The target is a type II toxin-antitoxin system toxin of the RelE/ParE family, from Gordonibacter urolithinfaciens.

Target sequence: MPKVIISEEFVEATAEVYSERVFNDLYRLVEMLEALPELGSTELPYAIKKRFGKDCRKIVIAPFDILYRYDKVEDTVYVAALIHQRRVH

Starting binder, a 90-residue minibinder: MKLKELLELLRKLRRQLKAYARIRNTAFIEMFIGLSELLIREIEKAKKNGEELSPKAREKIERYLKRASKKINDPEFREIIAKIEEVLKQ

The two are predicted to dock like this:
Amino acid sequence: MPKVIISEEFVEATAEVYSERVFNDLYRLVEMLEALPELGSTELPYAIKKRFGKDCRKIVIAPFDILYRYDKVEDTVYVAALIHQRRVH
Amino acid sequence: MKLKELLELLRKLRRQLKAYARIRNTAFIEMFIGLSELLIREIEKAKKNGEELSPKAREKIERYLKRASKKINDPEFREIIAKIEEVLKQ
């Protein structure tokens, strides 16, 4: 199973999540990435790929997008960001 | 409020989480370690500046404790949480 590394940016954003339902969904997602690191979509805007890398993936837990990447060589998931969907535009 | 006592208790909680991580590290434990570090820094800043803890920071601590207590059943861990809750009510 891959190692999961969580960015400070993601942690800071998670601390601002008031909804217990959304928080529980986020925590389950992070655990699921340990089993299925390639679950997320690679169909991302160029601006996101430029900032987070071409191998960046997205999973949606409304109203948030979770951005991460999976390094197959290191078998490591890097959870990069939790972004409120209105702020992506 | 006793920011020194609050800080000591949160640092103790973080040490317990790091002990769990050495035995069985999971993404869940890493999230709660990171959250504890964030909260500790906020309390350290308030203490250094001679300020009271902001209502927003207090709410973050309360949410953290509620979420952690739902996920960790260890009696020692829950005892630390209970002590922090008592300090927050002062």

Everything that follows, the structures as much as the changes in binding, was computed by a model, and none of it was measured in an experiment.

The first variant was A27R, on the binder's helix 2. Predicted binding was weaker. In the starting design, A27 lay against the target's V4, V30 and E34, and its backbone hydrogen-bonded to E34. The arginine kept those neighbors and formed a salt bridge with E34, but the backbone hydrogen bond was gone, and so was the contact between the binder's K71 and the target's Y27. The new charge pair probably did not make up for those losses. The starting design remained the incumbent.

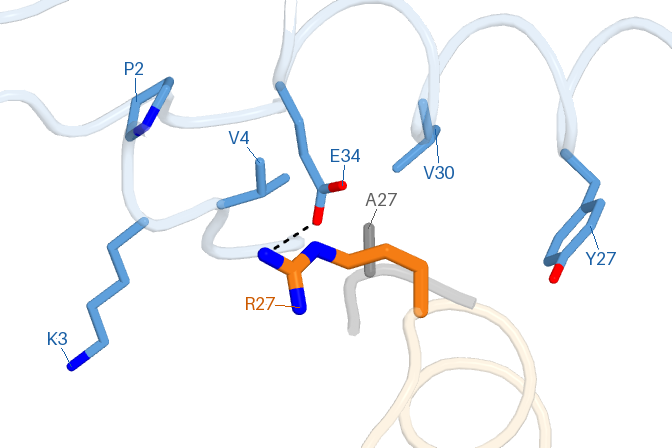
A27R in close-up, with the old side chain in gray, the new one in orange and target residues including V4, V30 and E34 in blue. These views use one predicted model apiece and draw its polar contacts as dashes; only those that persist from model to model count as bonds in the text.

Next came K66R, on helix 3, and predicted binding was about the same. K66 had no steady contact with the target, and the arginine only grazed the target's E20. The positive charge was there before and after, so the swap likely changed little that mattered. The incumbent stayed as it was.

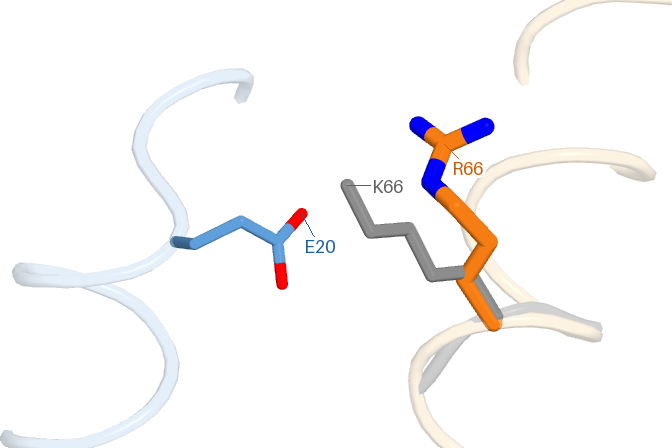
K66R in close-up, with the target's E20.

The third variant was L35F, back on helix 2. It left predicted binding essentially unchanged. L35 sat against the target's V11 and A15. The larger phenylalanine reached those two plus T14 and F23, while the binder's F32, a neighbor on the same helix, lost its own contact with F23. The gain and the loss may have roughly cancelled. Leucine stayed in the incumbent.

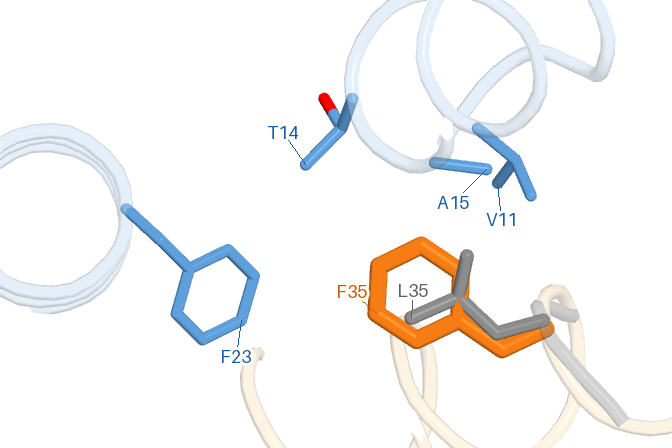
L35F in close-up, with the target's V11, T14, A15 and F23.

Then K60Y, on helix 3. Predicted binding was much weaker. K60 had made a salt bridge with the target's E16. The tyrosine lay against A15 instead, and the salt bridge disappeared. Tyrosine is neutral, so it could not replace the lysine's charge beside an acidic residue, which is the likely reason for the drop. The incumbent kept K60.

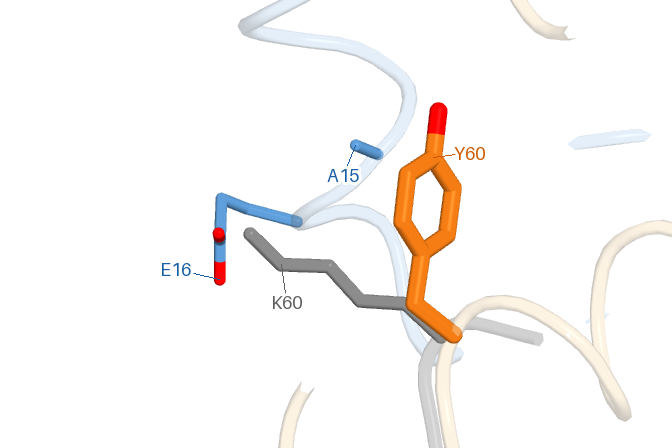
K60Y in close-up, with the target's A15 and E16.

E30Q followed, on helix 2, and the model saw no real difference in binding. E30 had only a marginal contact with the target's I6, and the glutamine touched I6 and V4 just as lightly. Removing a negative charge probably mattered little where the side chain did so little. The incumbent was not changed.

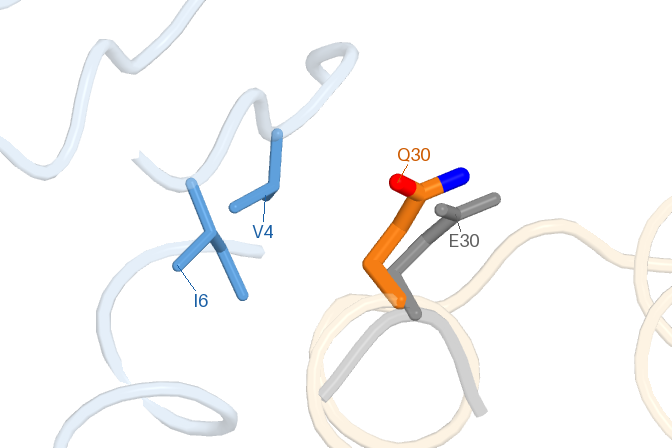
E30Q in close-up, with the target's V4 and I6.

The next variant returned to position 35 with L35V. Predicted binding was weaker. Where leucine had rested firmly against V11 and A15, the valine made only faint contact with V11, T14 and A15. Valine is the smaller side chain, and it probably filled the space less well. Set beside L35F, which held its ground, this suggests that position 35 needs a certain bulk. Leucine stayed.

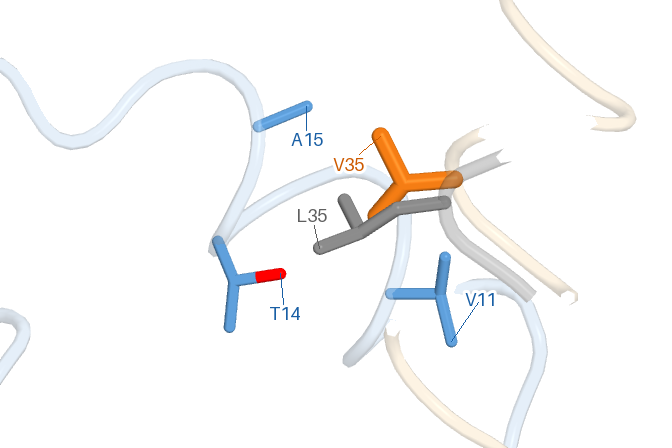
L35V in close-up, with the target's V11, T14 and A15.

One residue along was G34E, and here too predicted binding was weaker. G34 had come only lightly near the target's V11. The glutamate made fuller contact with that same valine, yet the design did worse. A charged side chain against a greasy one is a poor match, which may explain why more contact did not help. The incumbent kept its glycine.

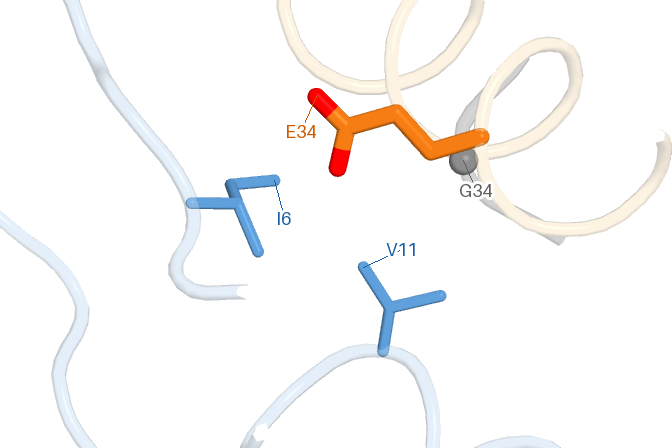
G34E in close-up, with the target's I6 and V11.

Then came K56H, on helix 3. Predicted binding was stronger. K56 had formed a salt bridge with the target's E16, and the histidine formed a hydrogen bond to that same glutamate. Nearby, the binder's K60 gained contact with A15, and the side chain of R63 gained a hydrogen bond to the backbone of V17. A polar ring can still satisfy E16, and the improvement may owe something to those neighboring contacts, though the model does not separate the two. H56 was carried forward, and this design became the incumbent.

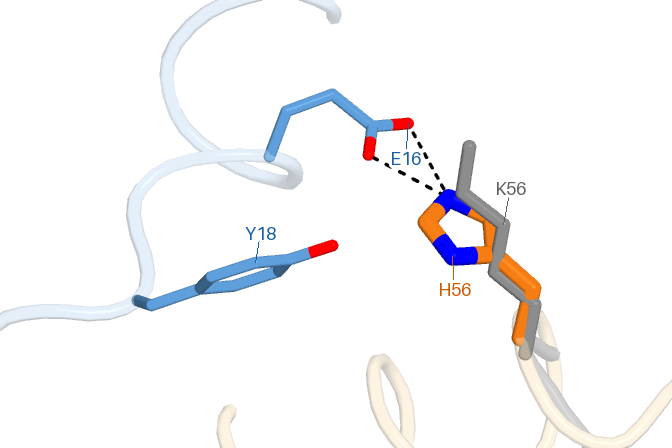
K56H in close-up, with the target's E16 and Y18.

R67E was tried on that new incumbent, also on helix 3. Predicted binding was much weaker. R67 had been one of the busiest residues in the interface: a salt bridge with the target's E20, a side-chain hydrogen bond to the backbone of V17, and contact with F23. With glutamate there, the model could not settle on a reliable placement of the binder, so there are no new contacts worth reading. The swap put a negative charge where a positive one had faced E20, and repulsion is a reasonable suspect. R67 was retained.

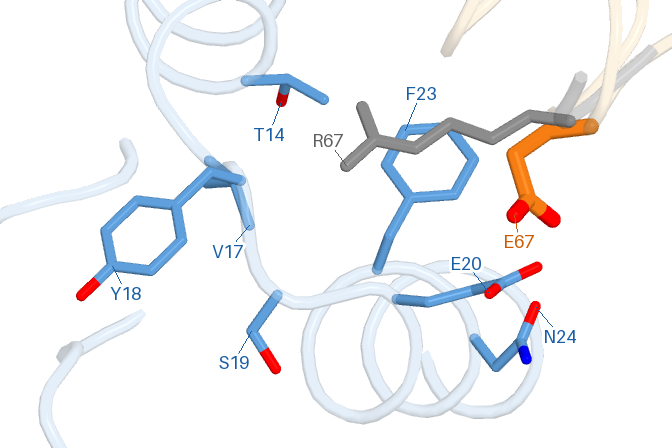
R67E in close-up, with target residues including V17, E20 and F23.

The next variant was M31W, in the middle of helix 2. Predicted binding was stronger. The methionine had touched the target's I6, F23 and V30. The tryptophan kept all three and added F10, T14, L26 and Y27, along with a hydrogen bond to T14. A large aromatic side chain that can also hydrogen-bond seems well suited to a pocket lined mostly with hydrophobic and aromatic residues. W31 joined H56 in the incumbent.

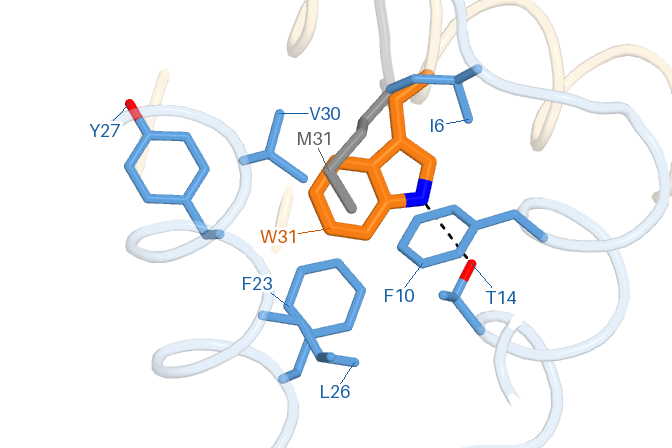
M31W in close-up, with target residues including I6, F10, T14, F23 and Y27.

K70P came after that, on helix 3, and predicted binding barely moved. K70 had only brushed against the target's E20, and the proline had no steady contact at all. Losing so slight a contact probably cost little. One might have worried about a proline within a helix, but the prediction showed no penalty. The incumbent kept K70.

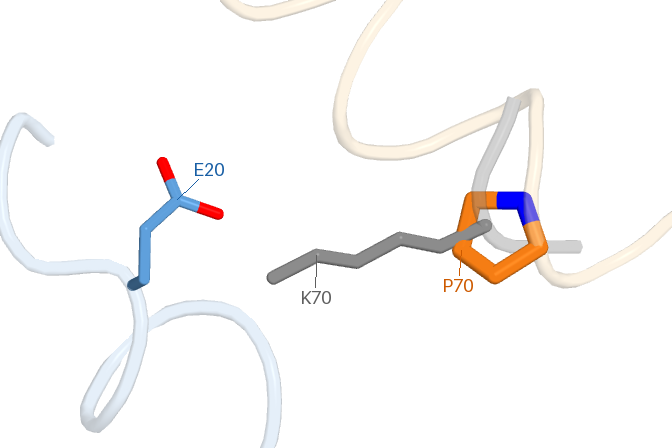
K70P in close-up, with the target's E20.

The same position was then given the opposite charge, in K70E. Predicted binding was again about the same. The glutamate sat near E20, like charge beside like charge, which would ordinarily be unfavorable. The contacts do not explain why it went unpunished, although both swaps at this position suggest that it carries little weight. Lysine stayed in place.

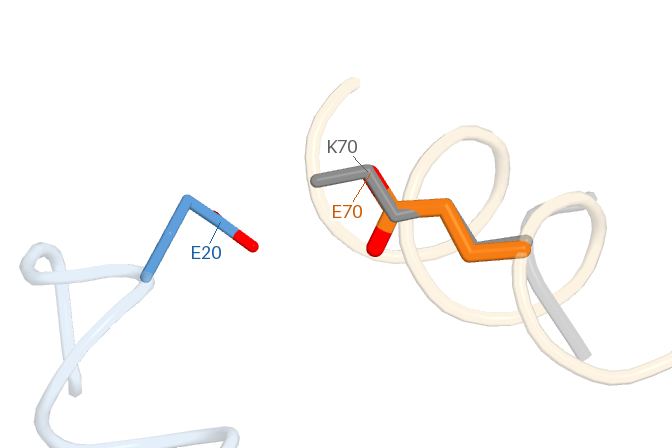
K70E in close-up, with the target's E20.

Next was F28N, on helix 2. Predicted binding was stronger. F28 had lain against the target's Y27. The smaller asparagine still touched Y27, reached V30, and used its side chain to hydrogen-bond to the backbone of Y27. Around it, the binder's F32 gained contact with Y27, and K71 gained a hydrogen bond to N24. Asparagine can bond to a backbone where phenylalanine's side chain cannot, and that is the likeliest source of the gain, perhaps helped by the neighbors. N28 was carried forward, so the incumbent now held H56, W31 and N28.

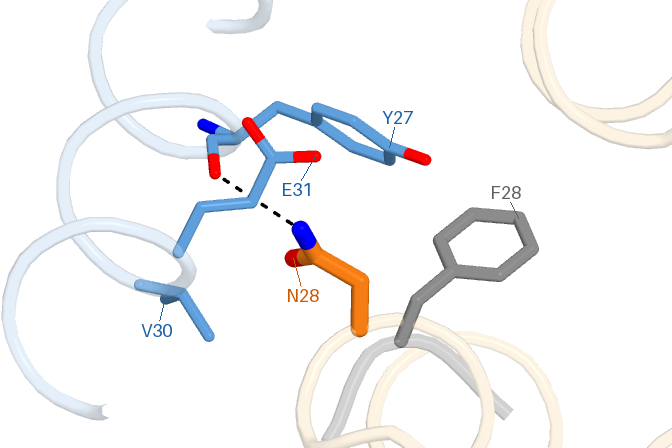
F28N in close-up, with the target's Y27, V30 and E31.

K71H was tested on helix 3, and predicted binding held level. Lysine had hydrogen-bonded to the target's N24 and rested against Y27. Histidine did both of those things too, and the binder's L35 picked up a contact with F23. With the main contacts preserved, a similar result is unsurprising. K71 stayed in the incumbent.

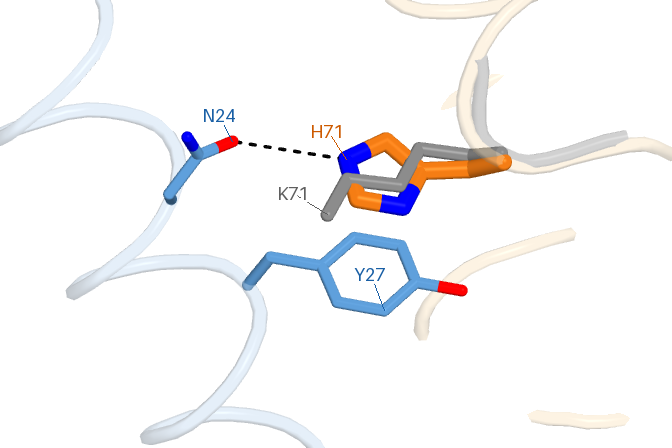
K71H in close-up, with the target's N24 and Y27.

Position 30 came up again with E30A, and the model called it even. In this incumbent neither the glutamate nor the alanine had a steady contact with the target, so there was probably little to lose. The incumbent kept E30.

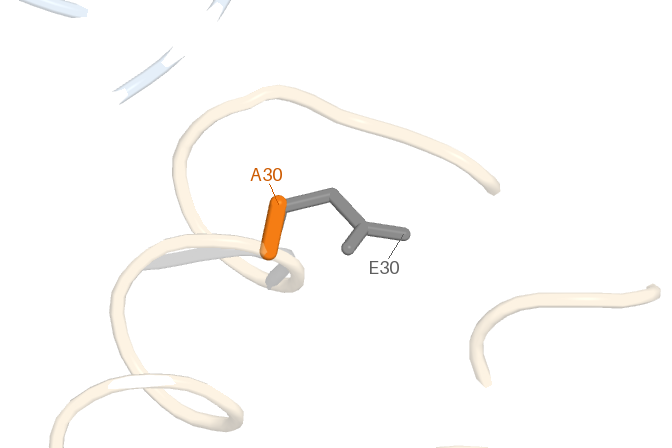
E30A in close-up, where no target residue is close enough to be drawn.

The following variant was L38S, on helix 2. Predicted binding was roughly unchanged. L38 had rested against the target's V11 and E12. The serine gave up that contact for a hydrogen bond to E12, and the binder's R41 gained a salt bridge with E12. Polar contacts may have offset the lost hydrophobic one. The incumbent held on to L38.

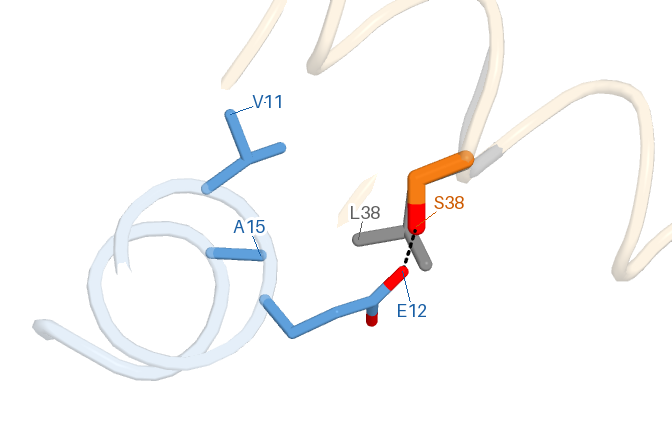
L38S in close-up, with the target's V11, E12 and A15.

K66R was then tried again, this time on the improved incumbent. Predicted binding was about the same, as it had been on the starting design. Lysine just reached E20, whereas arginine formed a salt bridge with it, and the binder's R67 gained a side-chain hydrogen bond to the backbone of Y18. Since R67 already paired with E20, a second positive partner may have added little. K66 remained.

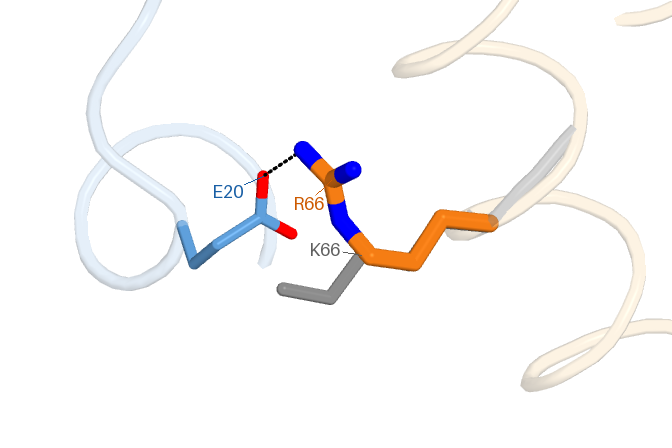
K66R in close-up on the later design, with the target's E20.

That leaves the incumbent with K56H, M31W and F28N as the best design overall, and its predicted binding is much stronger than that of the starting design.

Best design: MKLKELLELLRKLRRQLKAYARIRNTANIEWFIGLSELLIREIEKAKKNGEELSPHAREKIERYLKRASKKINDPEFREIIAKIEEVLKQ

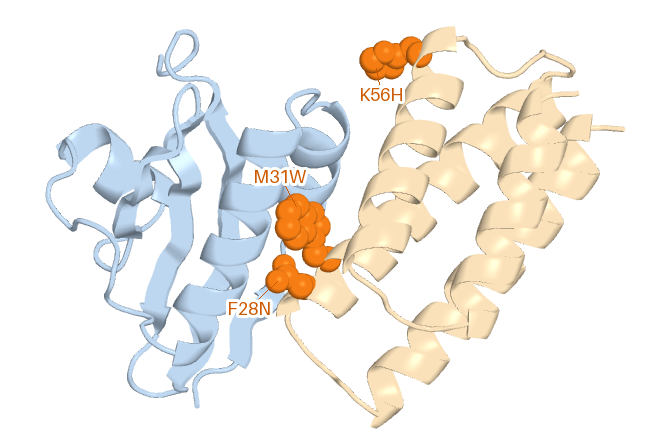
The whole final complex, with the target in pale blue, the binder in pale orange, and the side chains that differ from the start shown as orange spheres.

So what does this target want from a binder? The predictions favor two helices doing different jobs. On helix 2, position 31 wants a large aromatic side chain, and tryptophan served well among I6, F10, F23 and Y27. Position 28 favors a small polar side chain that can bond to the backbone of Y27. Position 35 wants hydrophobic bulk: leucine and phenylalanine were about equal, while valine fell short.

Helix 3 faces acidic residues. The predictions favor positive charge at 67, opposite E20, and at 60, opposite E16, though only one replacement was tried at each. Position 56 also meets E16, yet histidine's hydrogen bond did better there than lysine's salt bridge, so charge is not the answer everywhere. At 71, lysine and histidine both kept hold of N24 and Y27.

As for what to avoid, the predictions speak against a negative charge at 67, a neutral tyrosine at 60, a glutamate at 34 against V11, and an arginine at 27 in place of the small alanine. Positions 30, 66 and 70 tolerated every swap tried, and 38 accepted serine, so they look like poor places to seek large gains. More contact was no guarantee of stronger predicted binding; what seemed to count was whether the new side chain suited the residues it met.